# An antibody Fv against a Bacteroidota thioredoxin domain-containing protein

The surface that this antibody Fv covers runs from an acidic strand and loop, through an aromatic stretch of helix, to a polar loop. It belongs to a thioredoxin domain-containing protein from Bacteroidota, of which the sequence may represent one domain.

Target: MEEWMINILQVRYKRNSVRRFHYLIILCLIFTGCESPKSNITNSDLHQAWQASLRDGKPIFIDFYTDWCRPCKVMDREVYSQQEIGDYLSNYYHAVKFNPEETKGVEAFGETFELDDGLGVNTFIYFATQSQFRGYPTAVILSSEGELLWFHTGYLTKGELLLALKSHN

Starting design: VH: EVQLVESGAEVKKPGSSVKVSCKASGGLSNIPRISWVRQAPGQGLEWMGGINPKRGTANYAQKFQGRVTITADRSTSTVYMELSGLRSEDTAVYYCARDAPPSKDDLSDLWGRGTLVTVSS VL: QSVLTQPPSASGTPGQRVTISCSGSSSKLSFNLWYWYQQLPGTAPKLLIYRNDFRPSGVPDRFSGSKSGTSASLAISGLRSEDEADYYCATYDLVRRIWVFGGGTKLTVL

The predicted pose of the binder on its target:
């Protein structure tokens, strides 16, 4: 690096100390999953996952969650954020995050599923679990045809989730 | 305390229609769905149809499709069931009911006392 | 439309456990929700079990529900004379949003 370029960089560094604090804050916000590491399940679009599953035969993995579900948030931070989980899901599944309390309607598996005002949830969660739904989080694996291959109610460790994923693809 | 208050008993001739009312004393805003269920003397329960009073959307059992109309009037907090082309087989007690409770905190069901409709010539 | 089959009658003696079955033939019943109602003579039905196996407040825990595939069962343990009533299963079709009742079971307590 030439001497004049070094001097220019040093001068900008000193003069922009307030802006560098801004850059550090912005950079921390850009790189941070520190407060709430993001799940590697990026999309709640069940219809698109179903269509993709019909094309390639890969099963569909669904994470049923709500915004008030604290164990769901812990699992997002500790399990779904891990690269090994994300890599396995992206290679062998079409993964979906699904909030049944906020999903008014969706078409999948040849049916239309709507939010039922009496149940307080989109009825897809009962279809997906063969009416075994009892609480959150709930994870399911469905075939391209909507057959229930596996489900689990409650928190799953990384090891438990990986075992299930490897057993049903 | 919410109650479903049905209209009084009716005697009808074959071929006529009947319209039974069901008033929700606490209003319809907290009732996601009202169903109509009938019971002929000595017989079982038979679901006829239901309505979401907020949306005004109704659906019906196949057996009654074309003969039954269920409506809601939110201004009077009343749901109506109208059955046309009455036959003697339509003699029954007609219940309105809030569909089974949606949550743990609302664990009791809610039924009207029933309206006897007698079809005789 | 789906038909739900219940035995027309059942019986037991006080203290016994009685099970009432309810079954249908449609594969779509596998994800329906199941409900049980008790009806005493001259009264409106009363909910005993909702969403397969939940009990409303005020229903004793000697009443229990279960689901298996396209079938459901109501169990009454510690049978009492006041349990003599008609019992109806019902399903709720989650897609079409329709209800179907079984034909009912008359329970006699000997």
């Amino acid at each position: 690096m030439e001497e004049w370029m070094i001097n220019i960089l040093q001068v900008r560094y000193k003069r922009n100390s307030v802006r560098r604090f801004h850059y550090l804050i912005i950079l921390c916000l850009i790189f941070t999953g520190c407060e709430s590491p993001k799940s590697n399940i990026t999309n709640s679009d069940l219809h698109q996952a179903w269509q993709a599953s019909l094309r390639d035969g890969k099963p569909i993995f669904i994470d049923f969650y709500t915004d008030w579900c604290r164990p769901c948030k812990v699992m997002d931070r500790e399990v779904y954020s891990q690269q090994e989980i994300g890599d396995y899901l992206s290679n062998y599944y079409h993964a979906v995050k699904f909030n049944p309390e906020e999903t008014k309607g969706v078409e999948a598996f040849g049916e239309t599923f709507e939010l039922d005002d009496g149940l307080g949830v989109n009825t897809f969660i009962y279809f997906a679990t063969q009416s075994q739904f009892r609480g959150y989080p709930t994870a399911v694996i469905l075939s391209s045809e909507g057959e229930l291959l596996w489900f689990h109610t409650g928190y799953l460790t990384k090891g438990e989730l990986l075992l299930a994923l490897k057993s049903h693809n | 305390e919410v109650q479903l208050v049905e209209s009084g008993a009716e005697v009808k001739k074959p071929g006529s229609s009947v319209k039974v009312s069901c008033k929700a004393s606490g209003g319809l805003s907290n009732i996601p769905r009202i169903s109509w269920v009938r019971q002929a003397p000595g017989q079982g329960l038979e679901w006829m149809g239901g309505i979401n009073p907020k949306r005004g959307t109704a659906n019906y059992a196949q057996k009654f499709q074309g003969r039954v109309t269920i409506t809601a009037d939110r201004s009077t907090s009343t749901v109506y069931m109208e059955l046309s082309g009455l036959r003697s087989e339509d003699t029954a007690v007609y219940y309105c009911a809030r569909d089974a409770p949606p949550s743990k905190d609302d664990l009791s069901d809610l039924w009207g006392r029933g309206t006897l409709v007698t079809v005789s010539s | 439309q789906s038909v739900l089959t219940q035995p027309p009658s059942a019986s037991g003696t006080p203290g016994q456990r009685v099970t009432i079955s309810c079954s249908g033939s449609s594969s779509k019943l596998s994800f329906n929700l199941w409900y049980w109602y008790q009806q005493l003579p001259g009264t409106a039905p009363k909910l005993l079990i909702y969403r397969n196996d939940f009990r409303p407040s005020g229903v004793p825990d000697r009443f229990s529900g279960s689901k298996s595939g396209t079938s459901a069962s109501l169990a009454i343990s510690g049978l009492r004379s006041e349990d003599e009533a008609d019992y109806y299963c019902a399903t709720y079709d989650l897609v079409r949003r329709i209800w179907v009742f079984g034909g009912g079971t008359k329970l006699t307590v000997l």

All structures and binding effects described here are computed, not measured. Binder residues carry H: or L: for the heavy or light chain and are numbered sequentially along each; target residues have no prefix. Each mutant is built from and compared with the working design, the best one up to that point.

## CDR-L1 and CDR-H2

Predicted binding with L:S30T holds. The CDR-L1 serine only grazes Q130 and S131, whereas threonine, larger by a methyl group, rests against Q130. L:N52 loses a hydrogen bond to S131, which may offset the gain. The starting design is kept.

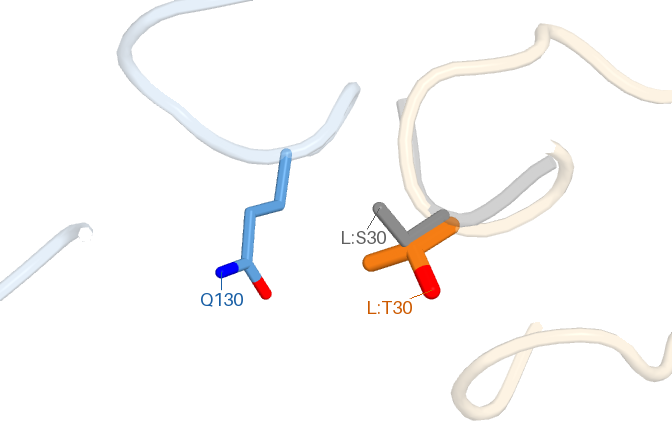
L:S30T beside Q130, with the old side chain gray, the new one orange and target residues blue. These views use one predicted model apiece and draw its polar contacts as dashes; some don't hold up in repeat predictions, and the text doesn't count them.

For the H:R55Y/L:F31M mutant, predicted affinity falls sharply, and it is discarded. H:R55 in CDR-H2 forms a salt bridge with D117 that neutral tyrosine cannot, and L:F31 in CDR-L1 lays its ring against F127 and Q130. The mutant cannot be placed reliably on the target, so its contacts are unknown, and either mutation could be responsible.

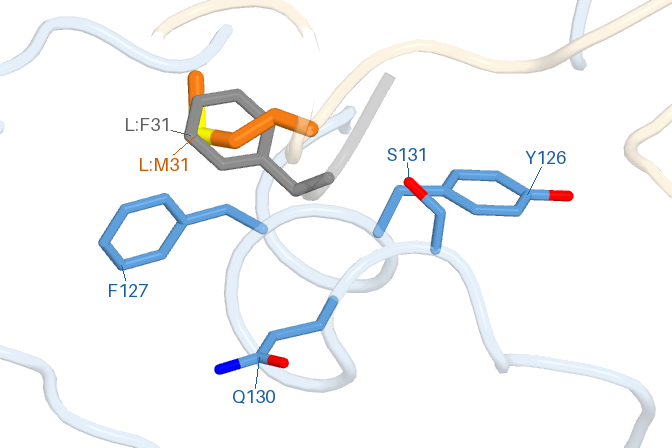
L:F31M with target Y126, F127, Q130 and S131.

## The light chain along the helix and polar loop

The predicted effect of L:L94I on affinity is beneficial. Leucine at this CDR-L3 position contacts helix residues T123 and Y126 and hydrogen-bonds to T123 through its backbone. Isoleucine retains all this and also reaches F127, suggesting that its branching better fits the aromatic surface. Although L:R97 loses its salt bridge to D116, this mutant becomes the working design.

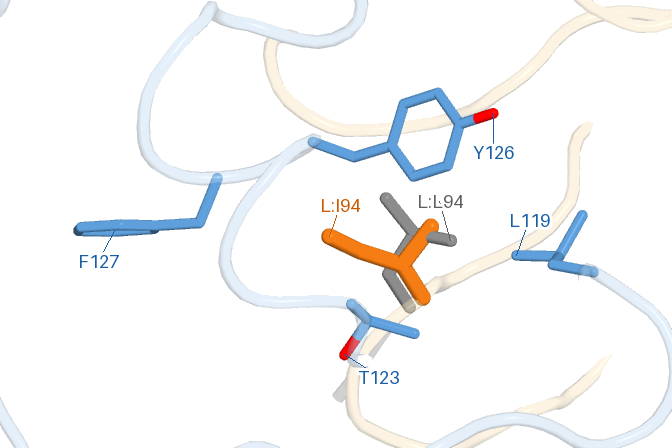
L:L94I with target L119, T123, Y126 and F127.

Upon L:N32T/L:D53Y, the complex is predicted to form much less readily. Threonine preserves the CDR-L1 backbone hydrogen bond to S131, but in CDR-L2 tyrosine replaces a salt bridge to R134 with simple packing. L:N52 and framework residue L:K67 lose hydrogen bonds to S131, and L:F31 leaves Q130. New contacts from L:S30 to S131 and L:R51 to L119 apparently fail to compensate. The lost charge pair is a plausible but unisolated cause, and neither mutation is kept.

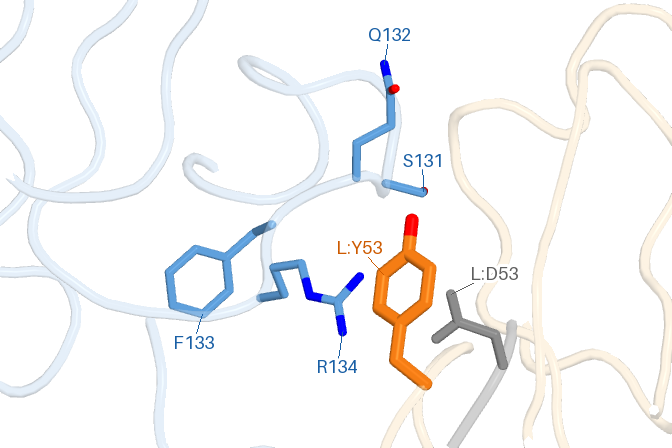
L:D53Y with target S131, Q132, F133 and R134.

If L:Y35V were made, binding would probably be severely compromised, so tyrosine stays. This CDR-L1 residue only brushes L119, and valine makes no lasting target contact. So small a change in contact does not explain the result; the ring may instead support the neighboring binder loops.

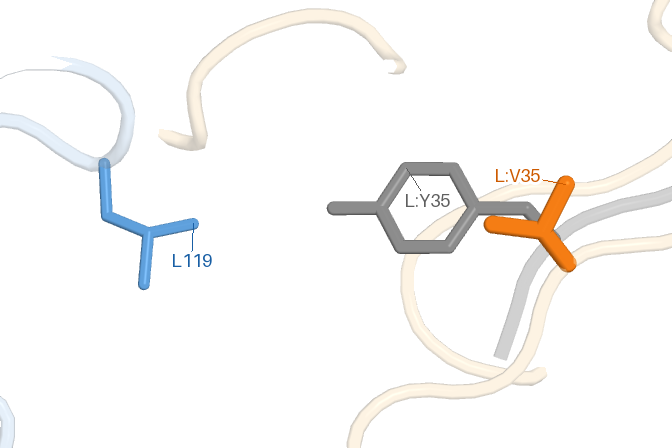
L:Y35V near target L119.

Predicted binding with L:D53N/L:I94V worsens greatly, and the pair is dropped. Asparagine reduces the R134 salt bridge to a hydrogen bond, and L:F54 loses its contact with that arginine. The shorter valine still touches T123 but gives up Y126, F127 and the backbone hydrogen bond. Both sites lose interactions, so the cost cannot be assigned to one.

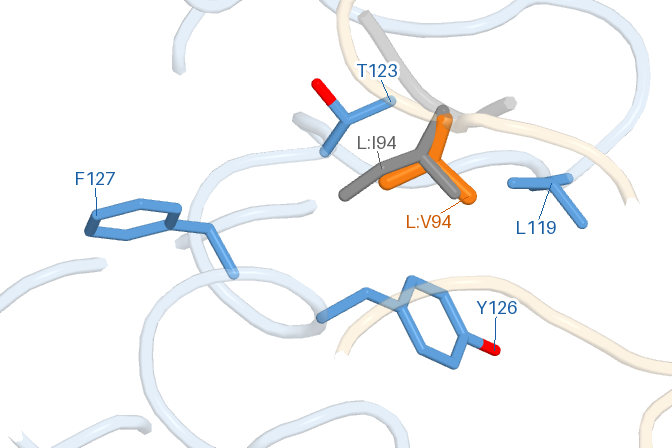
L:I94V with target L119, T123, Y126 and F127.

## Around the acidic strand and loop

For the H:P32T/L:Y92T mutant, predicted affinity falls steeply. H:P32 in CDR-H1 lies against D117 and G118, while L:Y92 in CDR-L3 hydrogen-bonds to D116. Threonine lacks both proline's rigidity and tyrosine's reach, but with no trustworthy model of the complex, either explanation is conjecture. The working design is unchanged.

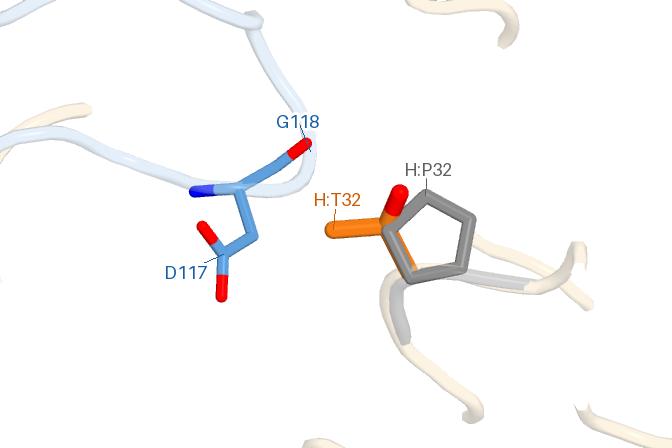
H:P32T near target D117 and G118, with the mutant laid onto the earlier design's pose.

The expected effect of L:R97L is beneficial, and it joins the working design. The CDR-L3 arginine forms a salt bridge with E114, whereas leucine merely skims D116; elsewhere, L:R51 settles against L119. These contacts do not readily explain the gain. An exposed salt bridge may contribute little once the cost of dehydrating and ordering arginine is paid.

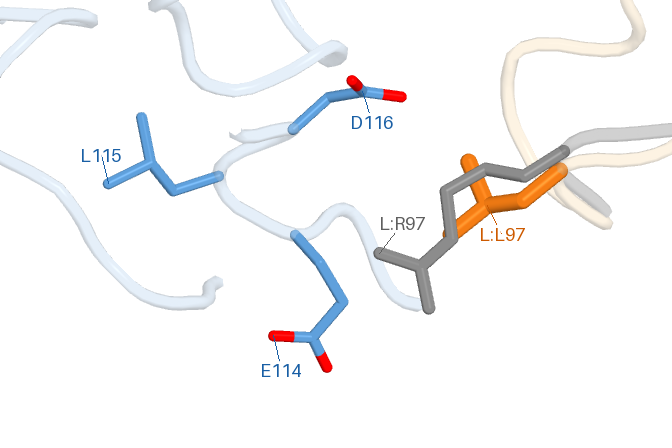
L:R97L with target E114, L115 and D116.

Upon H:N52D/L:I94L, the complex is predicted to form far less readily, and the mutant is rejected. In CDR-H2, aspartate replaces a hydrogen bond to D117 with a nearby like charge. L:I94, which in this working design also touches F113, gives way to a leucine that contacts only T123 and Y126 and lacks the backbone hydrogen bond. L:R51 and L:Y92 both lose contact with L119.

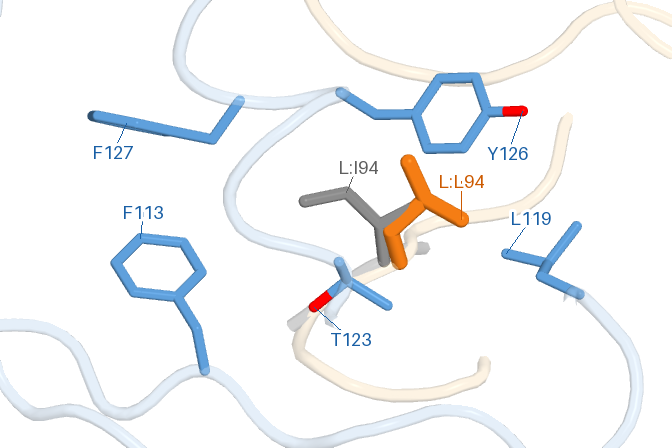
L:I94L from the double mutant, with target F113, L119, T123, Y126 and F127.

## CDR-L3 and the aromatic surface

If L:I94L were made alone, binding would probably be compromised, so isoleucine is retained. Leucine keeps the T123 hydrogen bond and its contacts with T123 and Y126, but misses F113 and F127, and L:Y92 parts from L119. The milder penalty suggests that H:N52D adds a cost in the double mutant, plausibly through repulsion from D117.

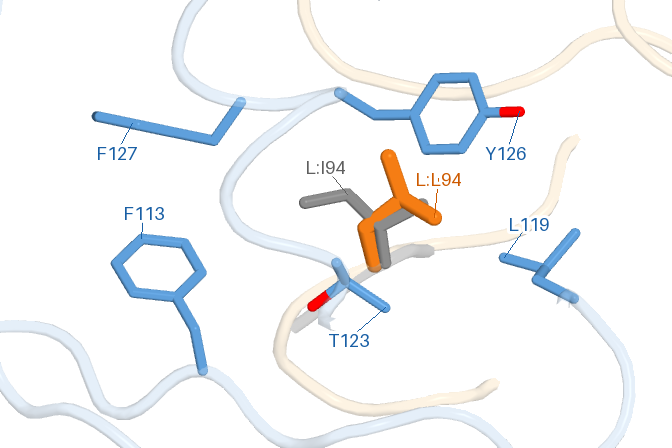
L:I94L alone, with target F113, L119, T123, Y126 and F127.

Predicted binding with L:Y92H/L:I94N worsens drastically, and neither mutation is adopted. L:Y92 hydrogen-bonds to D116 and lies against D116 and L119, which the shorter histidine may not reach. Asparagine would bring a polar amide to the largely nonpolar surface that L:I94 covers. The mutant's placement is too uncertain to confirm either inference.

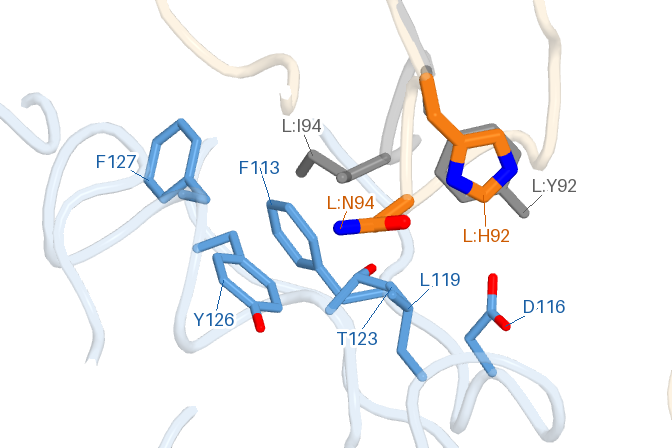
L:Y92H/L:I94N laid onto the earlier design's pose, with target F113, D116, L119, T123, Y126 and F127.

## Contacts near S131 and G118

For the L:N52S mutant, predicted affinity stays level. The CDR-L2 asparagine hydrogen-bonds to the backbone and side chain of S131, while the shorter serine has no persistent target contact. Neighbors may compensate: the L:F31 backbone bonds to S131, and L:R51 trades its L119 contact for a hydrogen bond to Y126. Asparagine remains.

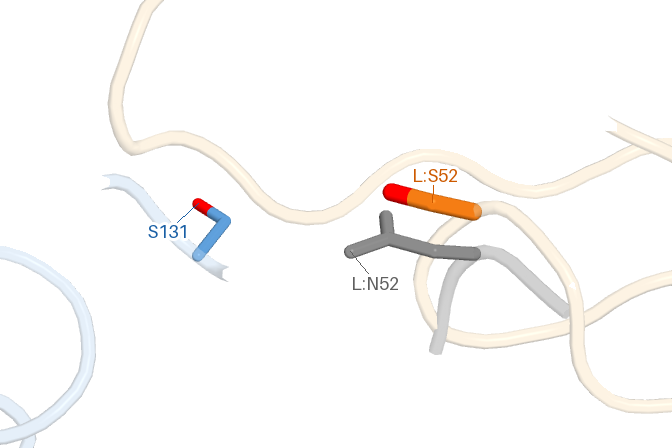
L:N52S beside target S131.

The predicted effect of H:P102S/L:S30R is beneficial, and both mutations are carried forward. In CDR-H3, proline only grazes G118. Serine, which unlike proline has a backbone NH, forms a backbone-to-backbone hydrogen bond with G118 and contacts L119. In CDR-L1, the long arginine rests against Q130, which serine hardly reaches. Their separate contributions are unknown.

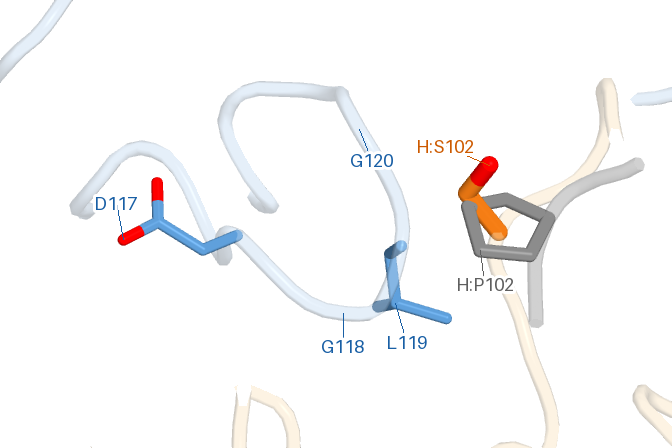
H:P102S with target D117, G118, L119 and G120.

Upon L:F31Y, the complex is predicted to form about as readily. Both rings lie against F127 and Q130, and the added hydroxyl finds no new partner, consistent with the ring supplying the interaction. Phenylalanine is kept.

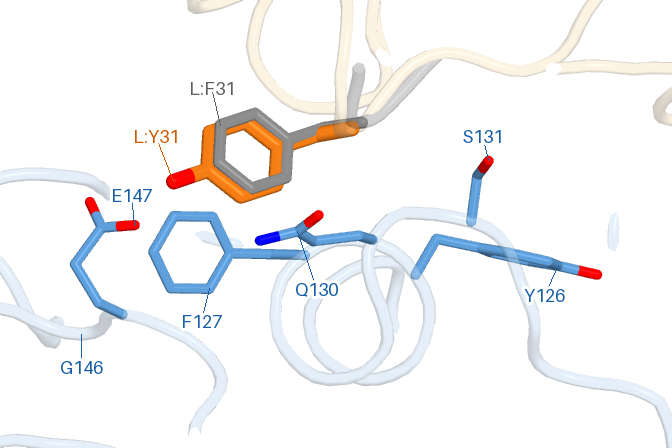
L:F31Y with target Y126, F127, Q130, S131, G146 and E147.

If H:S102D were made, binding would probably be little affected, and serine stays. Aspartate loses the G118 hydrogen bond and the L119 contact, and L:Y92 also leaves L119. H:P101 closes against G118 and L119, perhaps making up the difference. The serine's hydrogen bond therefore appears replaceable.

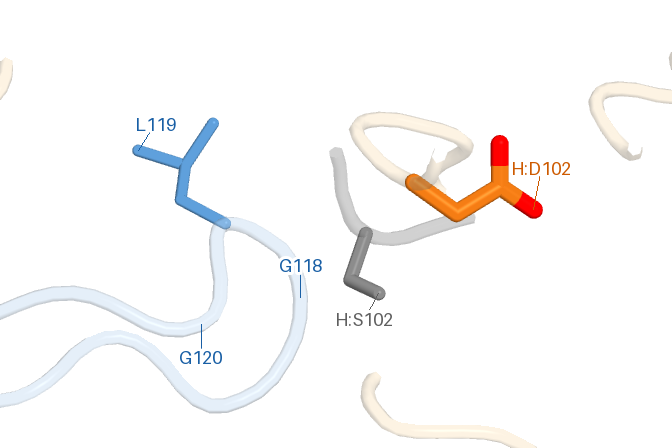
H:S102D with target G118, L119 and G120.

Predicted binding with H:R55N/H:P101H holds. Asparagine gives up the D117 salt bridge and forms no stable contact in its place. In CDR-H3, histidine lies against G118 and L119, where proline only skims G118. A loss and a gain may cancel, or both may be small. The working design stands.

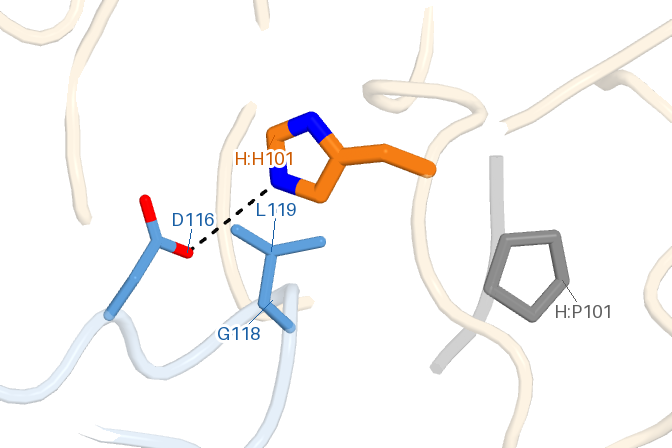
H:P101H with target D116, G118 and L119, the old binder laid onto the new pose.

## The resulting interface

The best design carries H:P102S/L:S30R/L:L94I/L:R97L. It is predicted to bind far better than the starting design, and its interface is modelled with confidence.

Final design: VH: EVQLVESGAEVKKPGSSVKVSCKASGGLSNIPRISWVRQAPGQGLEWMGGINPKRGTANYAQKFQGRVTITADRSTSTVYMELSGLRSEDTAVYYCARDAPSSKDDLSDLWGRGTLVTVSS VL: QSVLTQPPSASGTPGQRVTISCSGSSSKLRFNLWYWYQQLPGTAPKLLIYRNDFRPSGVPDRFSGSKSGTSASLAISGLRSEDEADYYCATYDIVRLIWVFGGGTKLTVL

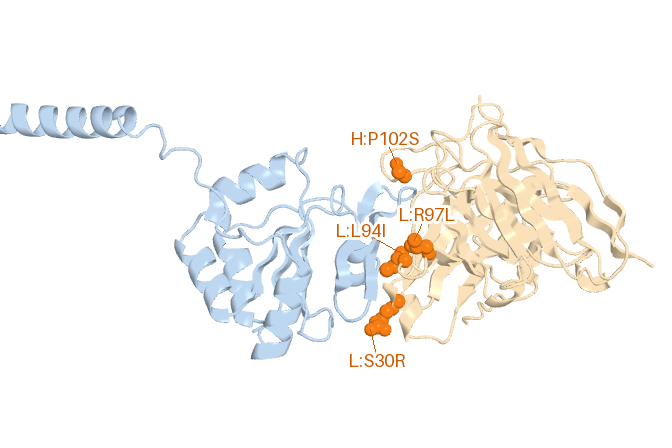
The final complex, with the target pale blue, the binder pale orange and side chains that differ from the start as orange spheres.

The predictions favor close nonpolar packing on the target helix. The clearest preference is isoleucine at L:94, against T123, Y126 and F127. Leucine does worse, and the mutants containing valine or asparagine there fare poorly. Nearby, either phenylalanine or tyrosine suits L:31.

Around the helix, the predictions favor keeping L:D53 opposite R134, L:Y92 at D116, and H:P32 and a neutral hydrogen-bond partner at H:52 beside D117, although these are tested only in paired mutations. Serine or aspartate at H:102 suits the G118–L119 loop in the presence of L:R30, which contacts Q130. Not every polar contact is needed: leucine outperforms arginine at L:97, and L:52 tolerates serine.

The changes to avoid, on these predictions, are adding negative charge beside D117, removing it beside R134, and shrinking L:Y35 to valine, however little that tyrosine touches the target.